Sequence changes in an antibody Fv directed at Arabidopsis POT1C

The target was Protection of telomeres protein 1c (POT1C) from Arabidopsis thaliana. Its site lay mostly on strands and adjoining loops, and combined basic side chains with aromatic and polar ones. All structures and binding effects described here were predicted by computation, and none was measured.

Target sequence: MAKKRDSPKLIKIKDAIKLINQEVSLIGIVLEQREPKQCRNNDWICTLRIIDDTYPSPGLTVNVYSRTLEQLPQIKNHDDMILFTRIKMQTFDSGKRVNAACSRWVSSFALFEGEDLILHADEDTSAVFVWDGTDAPPASILAK

Starting Fv: VH: QLQLQESGPGLVKPSETLSLTCTVSGGSISSSSYYWGWIRQPPGKGLEWIGEIYYSGSTYYNPSLKSRVTISVDTSKNQFSLKLSSVTAADTAVYYCARETYWDFWSGDYYFDYWGQGTLVTVSS VL: SYVLTQPPSVSVAPGQTARITCGGNNIGSKSVHWYQQPPGQAPVVVVYYDEDRPSGIPERFSGSNSGNTATLTISRVEAGDEAVYYCQVWDSSSDHYVFGGGTKLTVL

The two are predicted to dock like this:
């Protein structure tokens, strides 16, 4: 089963976009999901655009990577929420644009269907759920 | 502003080695963010990727050319180079150098955001 | 090696919409990049990652990709859009970039 680890410190998207080349943890509402693609190293990518109360426009692009297509987040509803742990903030287009990468090495995500889960964004959680799309998140992360 | 400029002989004899240099100005070739590539275009025809180099020296080559191509980098001169050995008339083309960038650190999938103006190399006796 | 198929030419009237296709087996699972090459000039990227535009490219350039076809769409075509357009993907079976054959856009 699940490993116990230090709780991620969640930050808001407005603060995350200032932390270039750093790993951050955050939660947002999924506004868009692009079709999955195969990368040149044969990993899979899907691209999400997420928002929170501090950054409702234009949203943050997050590129999610996995070994297999089935391990990518399966977004079902426009109200779905996603928790990212240790995603890397980066720039592209000569520094003009910012996105984030959810790598399969150090990052994780947990997907939650349209419920009042965003209420935990300001809390310091004592449990970390590491989810690569295969298991449901533990109840303890949802209670936080 | 970033600029790339190809240089080298415009005429090469069959069986000899085509040698080109790309000089990068307005930016540094020593960057973990970019690959540096060579693309060619025979007159009136389409684009063909030749290969690419990372500033540390790692290379990737088009399999159809791999046995004849060497790409190298000189970070002290802010330059990278192409050598194509044993050329024939089929190697006559405009040769472009280009910078390759990604929209995401992990993607490993790149596109060419800056191109040199190109240099015509003719292979003829 | 992976094959990308483009029509050799497309003609449209000024102000109309041009659609340039790039066919490939299961191209919808690949990231498609599009380059504009005006006569006598080096190529310029106009769309990357199927549908994204670099800074400075007008929004009338757009892209889509699903199934076996990627499409570059240019709305409100201008005379300055006359160029050859190339699509490009990575061929993972032989580890190299592949370009389509190019489509010459003529604005009547």
């Amino acid at each position: 089963m699940a490993k116990k680890r230090d709780s991620p410190k969640l930050i808001k998207i407005k603060d995350a976009i200032k932390l270039i080349n750093q790993e951050v943890s955050l939660i947002g509402i999924v506004l868009e999901q692009r079709e999955p693609k195969q990368c040149r190293n044969n990993d899979w990518i899907c691209t999400l655009r997420i928002i929170d109360d501090t950054y409702p426009s234009p949203g943050l692009t997050v590129n999610v990577y996995s070994r297999t297509l089935e391990q990518l987040p399966q977004i079902k509803n426009h109200d779905d929420m996603i928790l990212f742990t240790r995603i890397k903030m980066q720039t592209f287009d000569s520094g003009k644009r910012v996105n984030a990468a959810c790598s399969r090495w150090v990052s994780s995500f947990a997907l939650f269907e349209g419920e009042d889960l965003i209420l935990h964004a300001d809390e310091d959680t004592s449990a970390v759920f590491v989810w690569d799309g295969t298991d449901a998140p533990p109840a303890s992360i949802l209670a936080k | 502003q970033l600029q790339l400029q190809e240089s080298g002989p415009g005429l090469v004899k069959p069986s000899e080695t085509l040698s080109l240099t790309c000089t990068v100005s307005g930016g540094s070739i020593s960057s973990s963010s970019y690959y540096w590539g060579w693309i060619r275009q025979p007159p009136g025809k389409g684009l063909e990727w030749i290969g690419e180099i990372y500033y540390s020296g790692s290379t990737y080559y088009n399999p159809s050319l791999k046995s004849r191509v060497t790409i190298s980098v000189d970070t002290s001169k802010n330059q990278f180079s192409l050598k194509l050995s044993s050329v024939t008339a089929a190697d006559t083309a405009v040769y472009y150098c280009a910078r390759e960038t990604y929209w995401d650190f992990w993607s490993g999938d790149y596109y060419f955001d800056y191109w040199g103006q190109g240099t015509l190399v003719t292979v003829s006796s | 090696s992976y094959v990308l198929t483009q029509p050799p030419s497309v003609s449209v009237a000024p102000g109309q919409t041009a659609r340039i296709t790039c066919g490939g087996n299961n191209i919808g699972s690949k990231s498609v990049h599009w380059y504009q090459q005006p006569p006598g000039q080096a190529p310029v990227v106009v769309v990357y990652y199927d549908e994204d535009r670099p800074s400075g490219i007008p929004e009338r350039f757009s892209g889509s990709n699903s199934g076996n076809t990627a499409t570059l769409t240019i709305s409100r075509v201008e005379a300055g859009d006359e160029a050859v357009y190339y699509c490009q993907v990575w061929d993972s079976s032989s580890d190299h970039y592949v370009f389509g054959g190019g489509t010459k856009l003529t604005v009547l």

Numbering is sequential along each chain, and antibody residues are labelled heavy or light. Initially, heavy CDR-H3 lay against target N63, Y65 and F92. Acidic residues of light CDR-L2 paired with target R34 and K37, while heavy E52, light W90 and light Y97 surrounded target R40.

The first mutant was heavy S58→Y/W103→Y. Heavy S58 had no stable target contact, whereas heavy W103 rested against target F92 and made a backbone hydrogen bond to target N99. The mutant scored far below the starting design. It could not be placed reliably on the target, so contacts could not show which change was responsible.

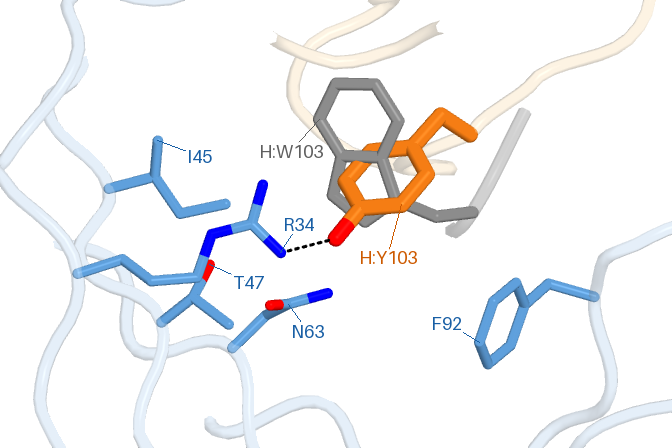
Heavy W103→Y with target I45, N63 and F92, showing the old side chain in gray, the new one in orange and target residues in blue. In every panel, a dashed line is a polar contact in that particular model; some don't hold up in repeat predictions, and the text doesn't count them.

Heavy G108→R/light S29→Y replaced residues whose backbones hydrogen-bonded to target R40 and Q38, respectively. Predicted binding was reduced. Light Y29 kept its backbone bond and added packing against target P36 and W44, but heavy R108 only grazed target R40. A positive charge beside that arginine may have been unfavorable, although neither change was tested alone.

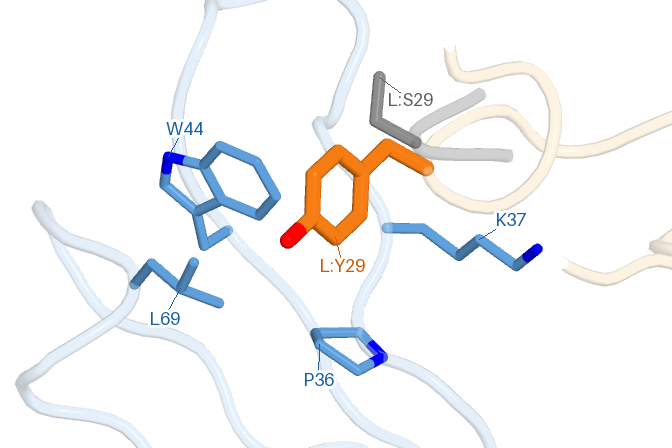
Light S29→Y with target P36, K37, W44 and L69.

Heavy G108→H/light H33→Y altered the same glycine, along with a histidine lacking any lasting target contact. Predicted binding was essentially unchanged. The pose shifted, and heavy H108 lay against target I45, N63 and Y65, hydrogen-bonding to the last two. Heavy D104 lost its own bonds to that pair, so gains and losses probably cancelled.

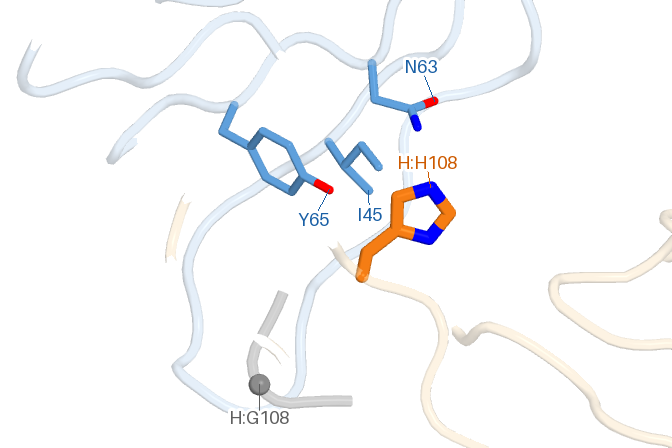
Heavy G108→H with target I45, N63 and Y65, the old binder overlaid on the new pose.

Heavy W103→F/light S29→Y exchanged the tryptophan on target F92 and the serine bonded to target Q38. This mutant was a poorer predicted binder than the starting design. Both replacements preserved those contacts, and light Y29 reached target W44. However, heavy D104 and W106 lost packing against target Y65 and S103, respectively, suggesting that CDR-H3 sat less snugly.

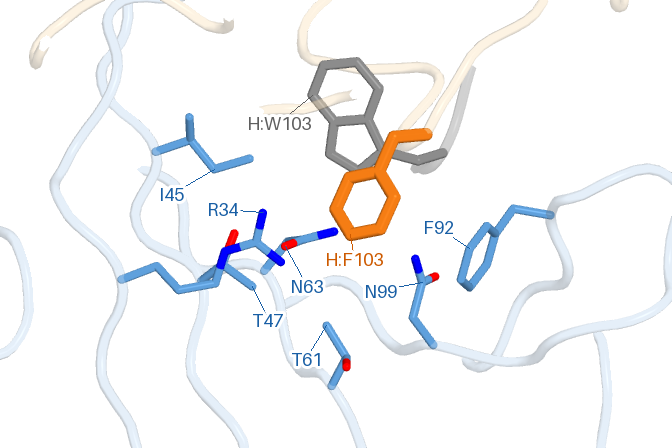
Heavy W103→F with target I45, N63, F92 and N99.

Heavy G27→D/Y102→T/W103→F/light S29→Y combined that pair with changes at heavy G27, which had no persistent contact, and heavy Y102, which brushed target F92. It came out ahead in the prediction and became the current lead. Heavy F103 now packed against target I45 and N63 as well as F92, and light Y29 again met target W44. The two added changes made the difference without gaining contacts themselves. The smaller heavy T102 may have let the neighboring ring settle more closely.

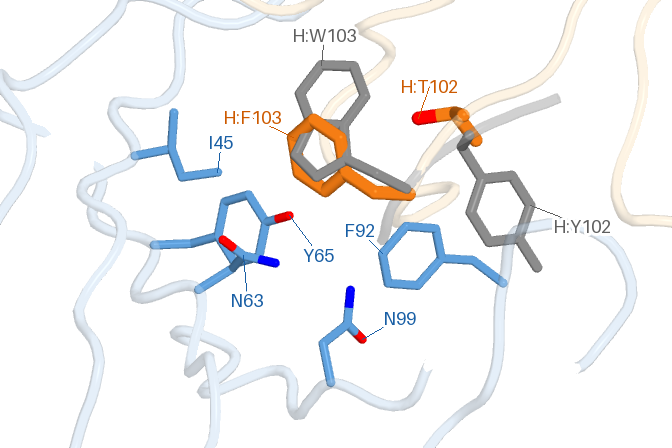
Heavy Y102→T/W103→F with target I45, N63, Y65, F92 and N99.

Light E51→W/S55→H was made on this lead. Light E51 formed a salt bridge with target R34 but lay near the like-charged target E32, and light S55 skimmed target D93 and R97. The pair was computed to be strongly unfavorable. Light W51 retained only packing on target R34, light H55 scarcely reached target K96, and heavy F103 lost its backbone bond to target N99. The bulkier side chains may have disturbed the fit, but their effects were not separated.

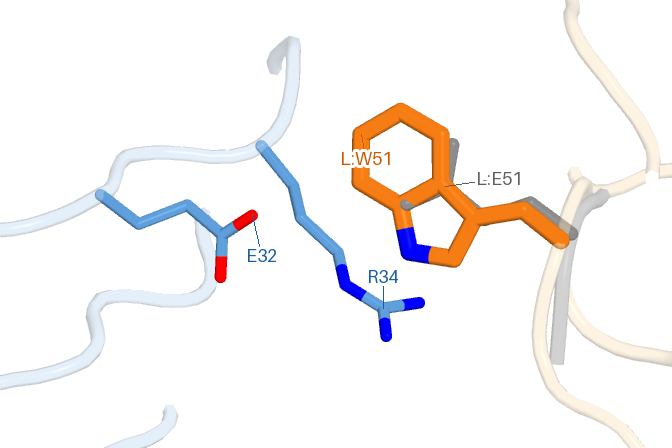
Light E51→W with target E32 and R34.

Heavy D27→G/Y55→T/F105→E involved three residues without stable target contacts in the current lead. Predicted binding was improved, and all three changes were carried forward. The new residues made no lasting contacts either, although the backbone of heavy G108 gained a hydrogen bond to target R40. A glutamate might suit this basic site, but direct contacts did not explain the gain.

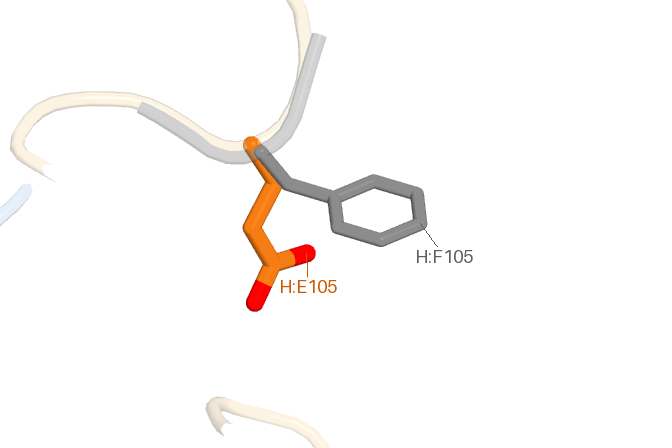
Heavy F105→E, with no target residue near enough to be drawn.

In heavy G108→H/D109→Y/Y111→W, only the glycine had previously engaged the target, through that backbone bond. The mutant scored slightly below the current lead. Heavy H108 contacted target R40 and N41, heavy Y109 met target I45, and heavy W111 met target F92. Meanwhile, heavy F103 lost its contacts with target I45, N63 and N99, suggesting that the new rings gained their packing at its expense.

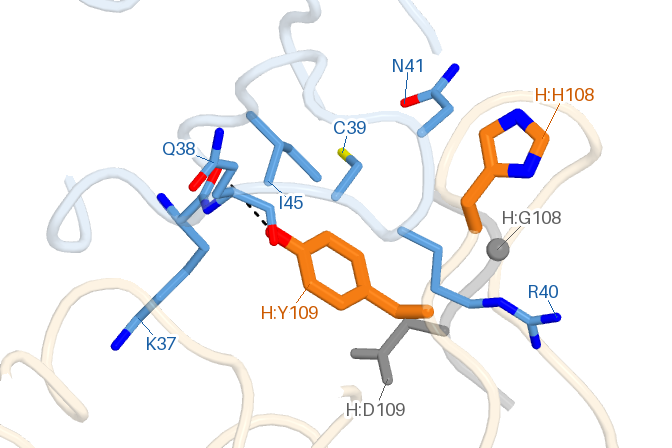
Heavy G108→H/D109→Y with target R40, N41 and I45.

Heavy G27→D/W106→Y/Y111→W changed two noncontacting residues and the tryptophan lying against target Y65 and W105. This was a better predicted binder and became the current lead. Heavy Y106 packed against target Y65, A101 and S103, heavy D104 gained packing on target Q90 and A101, and heavy E105 formed a salt bridge with target K88. These additions may have outweighed the loss of backbone bonds to target R40. Heavy D27 and W111 made no stable contacts, but no single change could be credited.

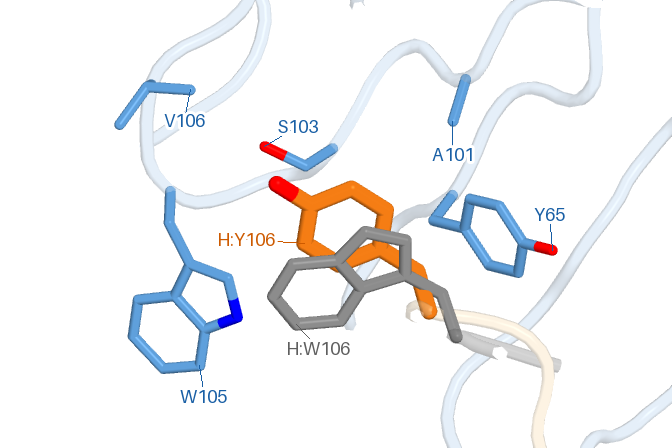
Heavy W106→Y with target Y65, A101, S103 and W105.

Heavy D27→G/Y106→W/light E51→Y replaced the noncontacting aspartate, the tyrosine on target Y65, A101 and S103, and the glutamate paired with target R34. It scored about level with the current lead and was not retained. Heavy W106 still met target Y65 and S103, although the salt bridge to target K88 disappeared. Light Y51 packed against and hydrogen-bonded to target R34, plausibly compensating for the lost charge pair there.

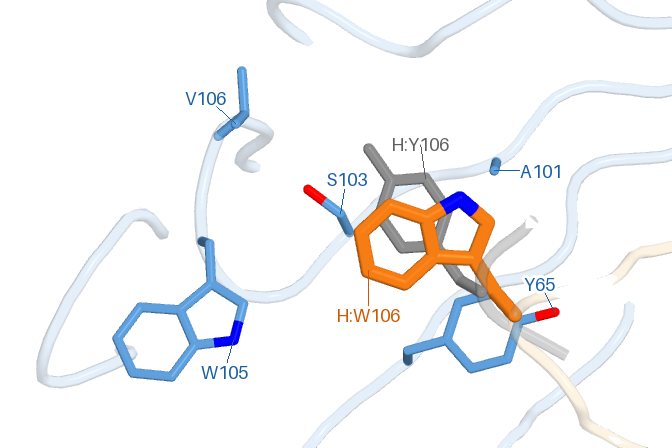
Heavy Y106→W with target Y65, A101, S103 and W105.

Heavy T55→H/Y106→W/S107→A altered that same tyrosine, a threonine without target contacts, and a serine whose backbone bonded to target Y65. The mutant came out neither ahead nor behind in the prediction, and the lead was kept. Heavy W106 lay against target Y65 and W105, heavy A107 contacted target C39, R40 and Y65, and heavy H55 remained unengaged. The new contacts may have offset those lost with target K88, Q90 and A101.

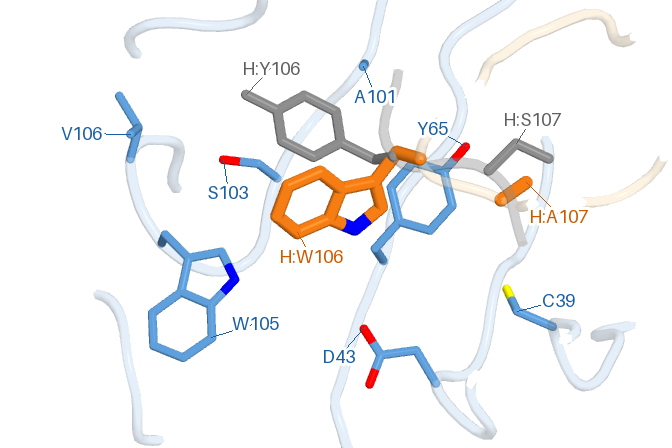
Heavy Y106→W/S107→A with target C39, Y65 and W105.

Light W90→D substituted the CDR-L3 tryptophan that lay against target R40. Predicted binding was greatly reduced, and no reliable pose emerged. Although aspartate can pair with arginine, it presumably could not replace the broad ring surface, which may also have supported the surrounding antibody loops.

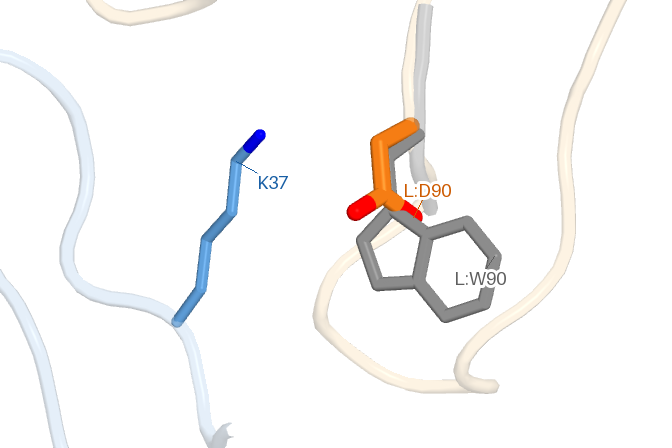
Light W90→D with target K37, the old binder overlaid on the new pose.

Light S92→H changed a serine hydrogen-bonded to target N42. It was computed to be roughly neutral and was not adopted. The histidine packed against target Q38 and R40 and bonded to the backbone of target C39, apparently trading one interaction for others of similar worth.

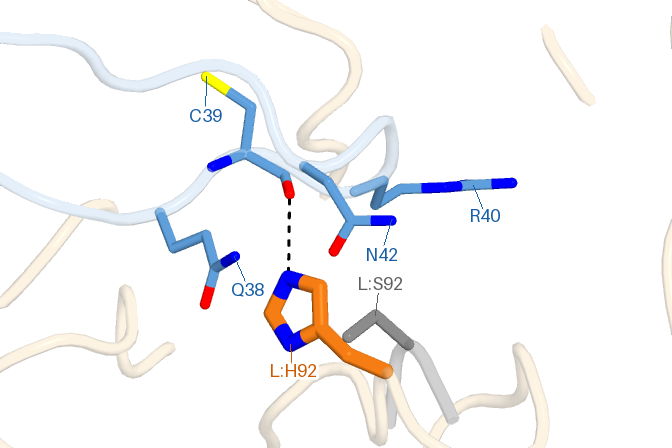
Light S92→H with target Q38, C39, R40 and N42.

Heavy T55→H/T101→V/D109→E replaced three residues with no persistent target contact. Predicted binding stayed about the same, leaving the lead in place. Of the three, only heavy E109 reached the target, at C39 and I45. Its packing may have been balanced by the loss of hydrogen bonds from heavy S107 to target Y65 and from light S92 to target N42.

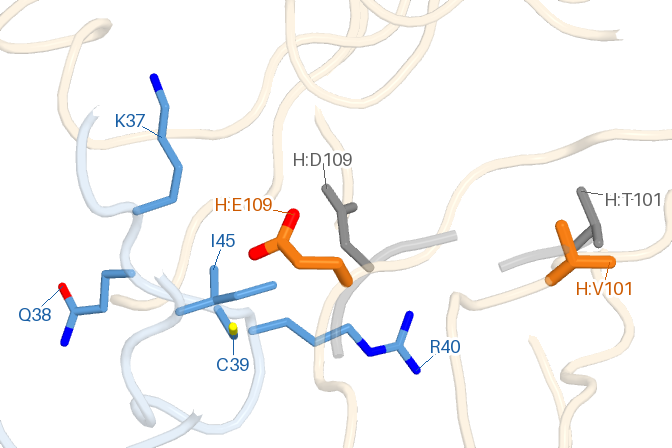
Heavy T101→V/D109→E with target C39, R40 and I45.

The best design overall was the lead established by heavy G27→D/W106→Y/Y111→W. Relative to the start, it carried heavy G27→D/Y55→T/Y102→T/W103→F/F105→E/W106→Y/Y111→W and light S29→Y. It was a far better predicted binder, with a confidently modelled interface.

Final Fv: VH: QLQLQESGPGLVKPSETLSLTCTVSGDSISSSSYYWGWIRQPPGKGLEWIGEIYTSGSTYYNPSLKSRVTISVDTSKNQFSLKLSSVTAADTAVYYCARETTFDEYSGDYWFDYWGQGTLVTVSS VL: SYVLTQPPSVSVAPGQTARITCGGNNIGYKSVHWYQQPPGQAPVVVVYYDEDRPSGIPERFSGSNSGNTATLTISRVEAGDEAVYYCQVWDSSSDHYVFGGGTKLTVL

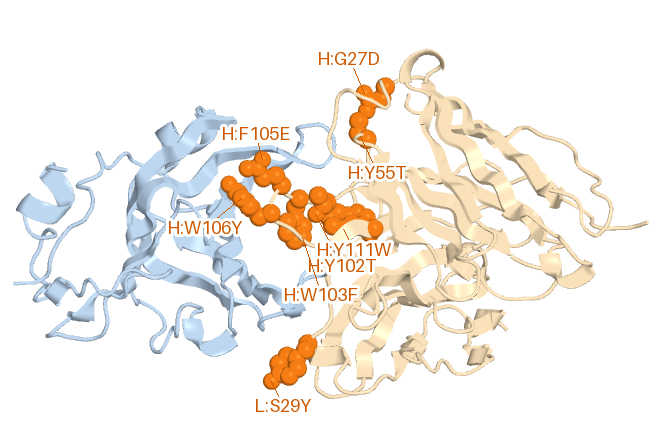
The final complex, with the target in pale blue, the binder in pale orange and side chains differing from the start as orange spheres.

Overall, the predictions favored a CDR-H3 seated closely on target I45, N63, Y65 and F92. Phenylalanine suited heavy 103 in designs that also had threonine at heavy 102. Heavy D104 supplied hydrogen bonds, heavy E105 could pair with target K88, and either tyrosine or tryptophan served at heavy 106. The basic residues were met by acids and rings: light Y49, D50, E51 and D52 around target R34 and K37, and heavy E52 with light W90 and Y97 around target R40. Tyrosine was tolerated at light 51, and at light 29 it covered target W44, though without a separately demonstrated benefit.

The clearest change to avoid was replacing the ring of light W90 with aspartate. The predictions also disfavored heavy S58→Y/W103→Y, light E51→W/S55→H and the mutant placing heavy R108 beside target R40, although those changes were tested only in pairs. Added contacts from heavy 107 to 109 brought no predicted advantage when existing CDR-H3 contacts were lost in exchange.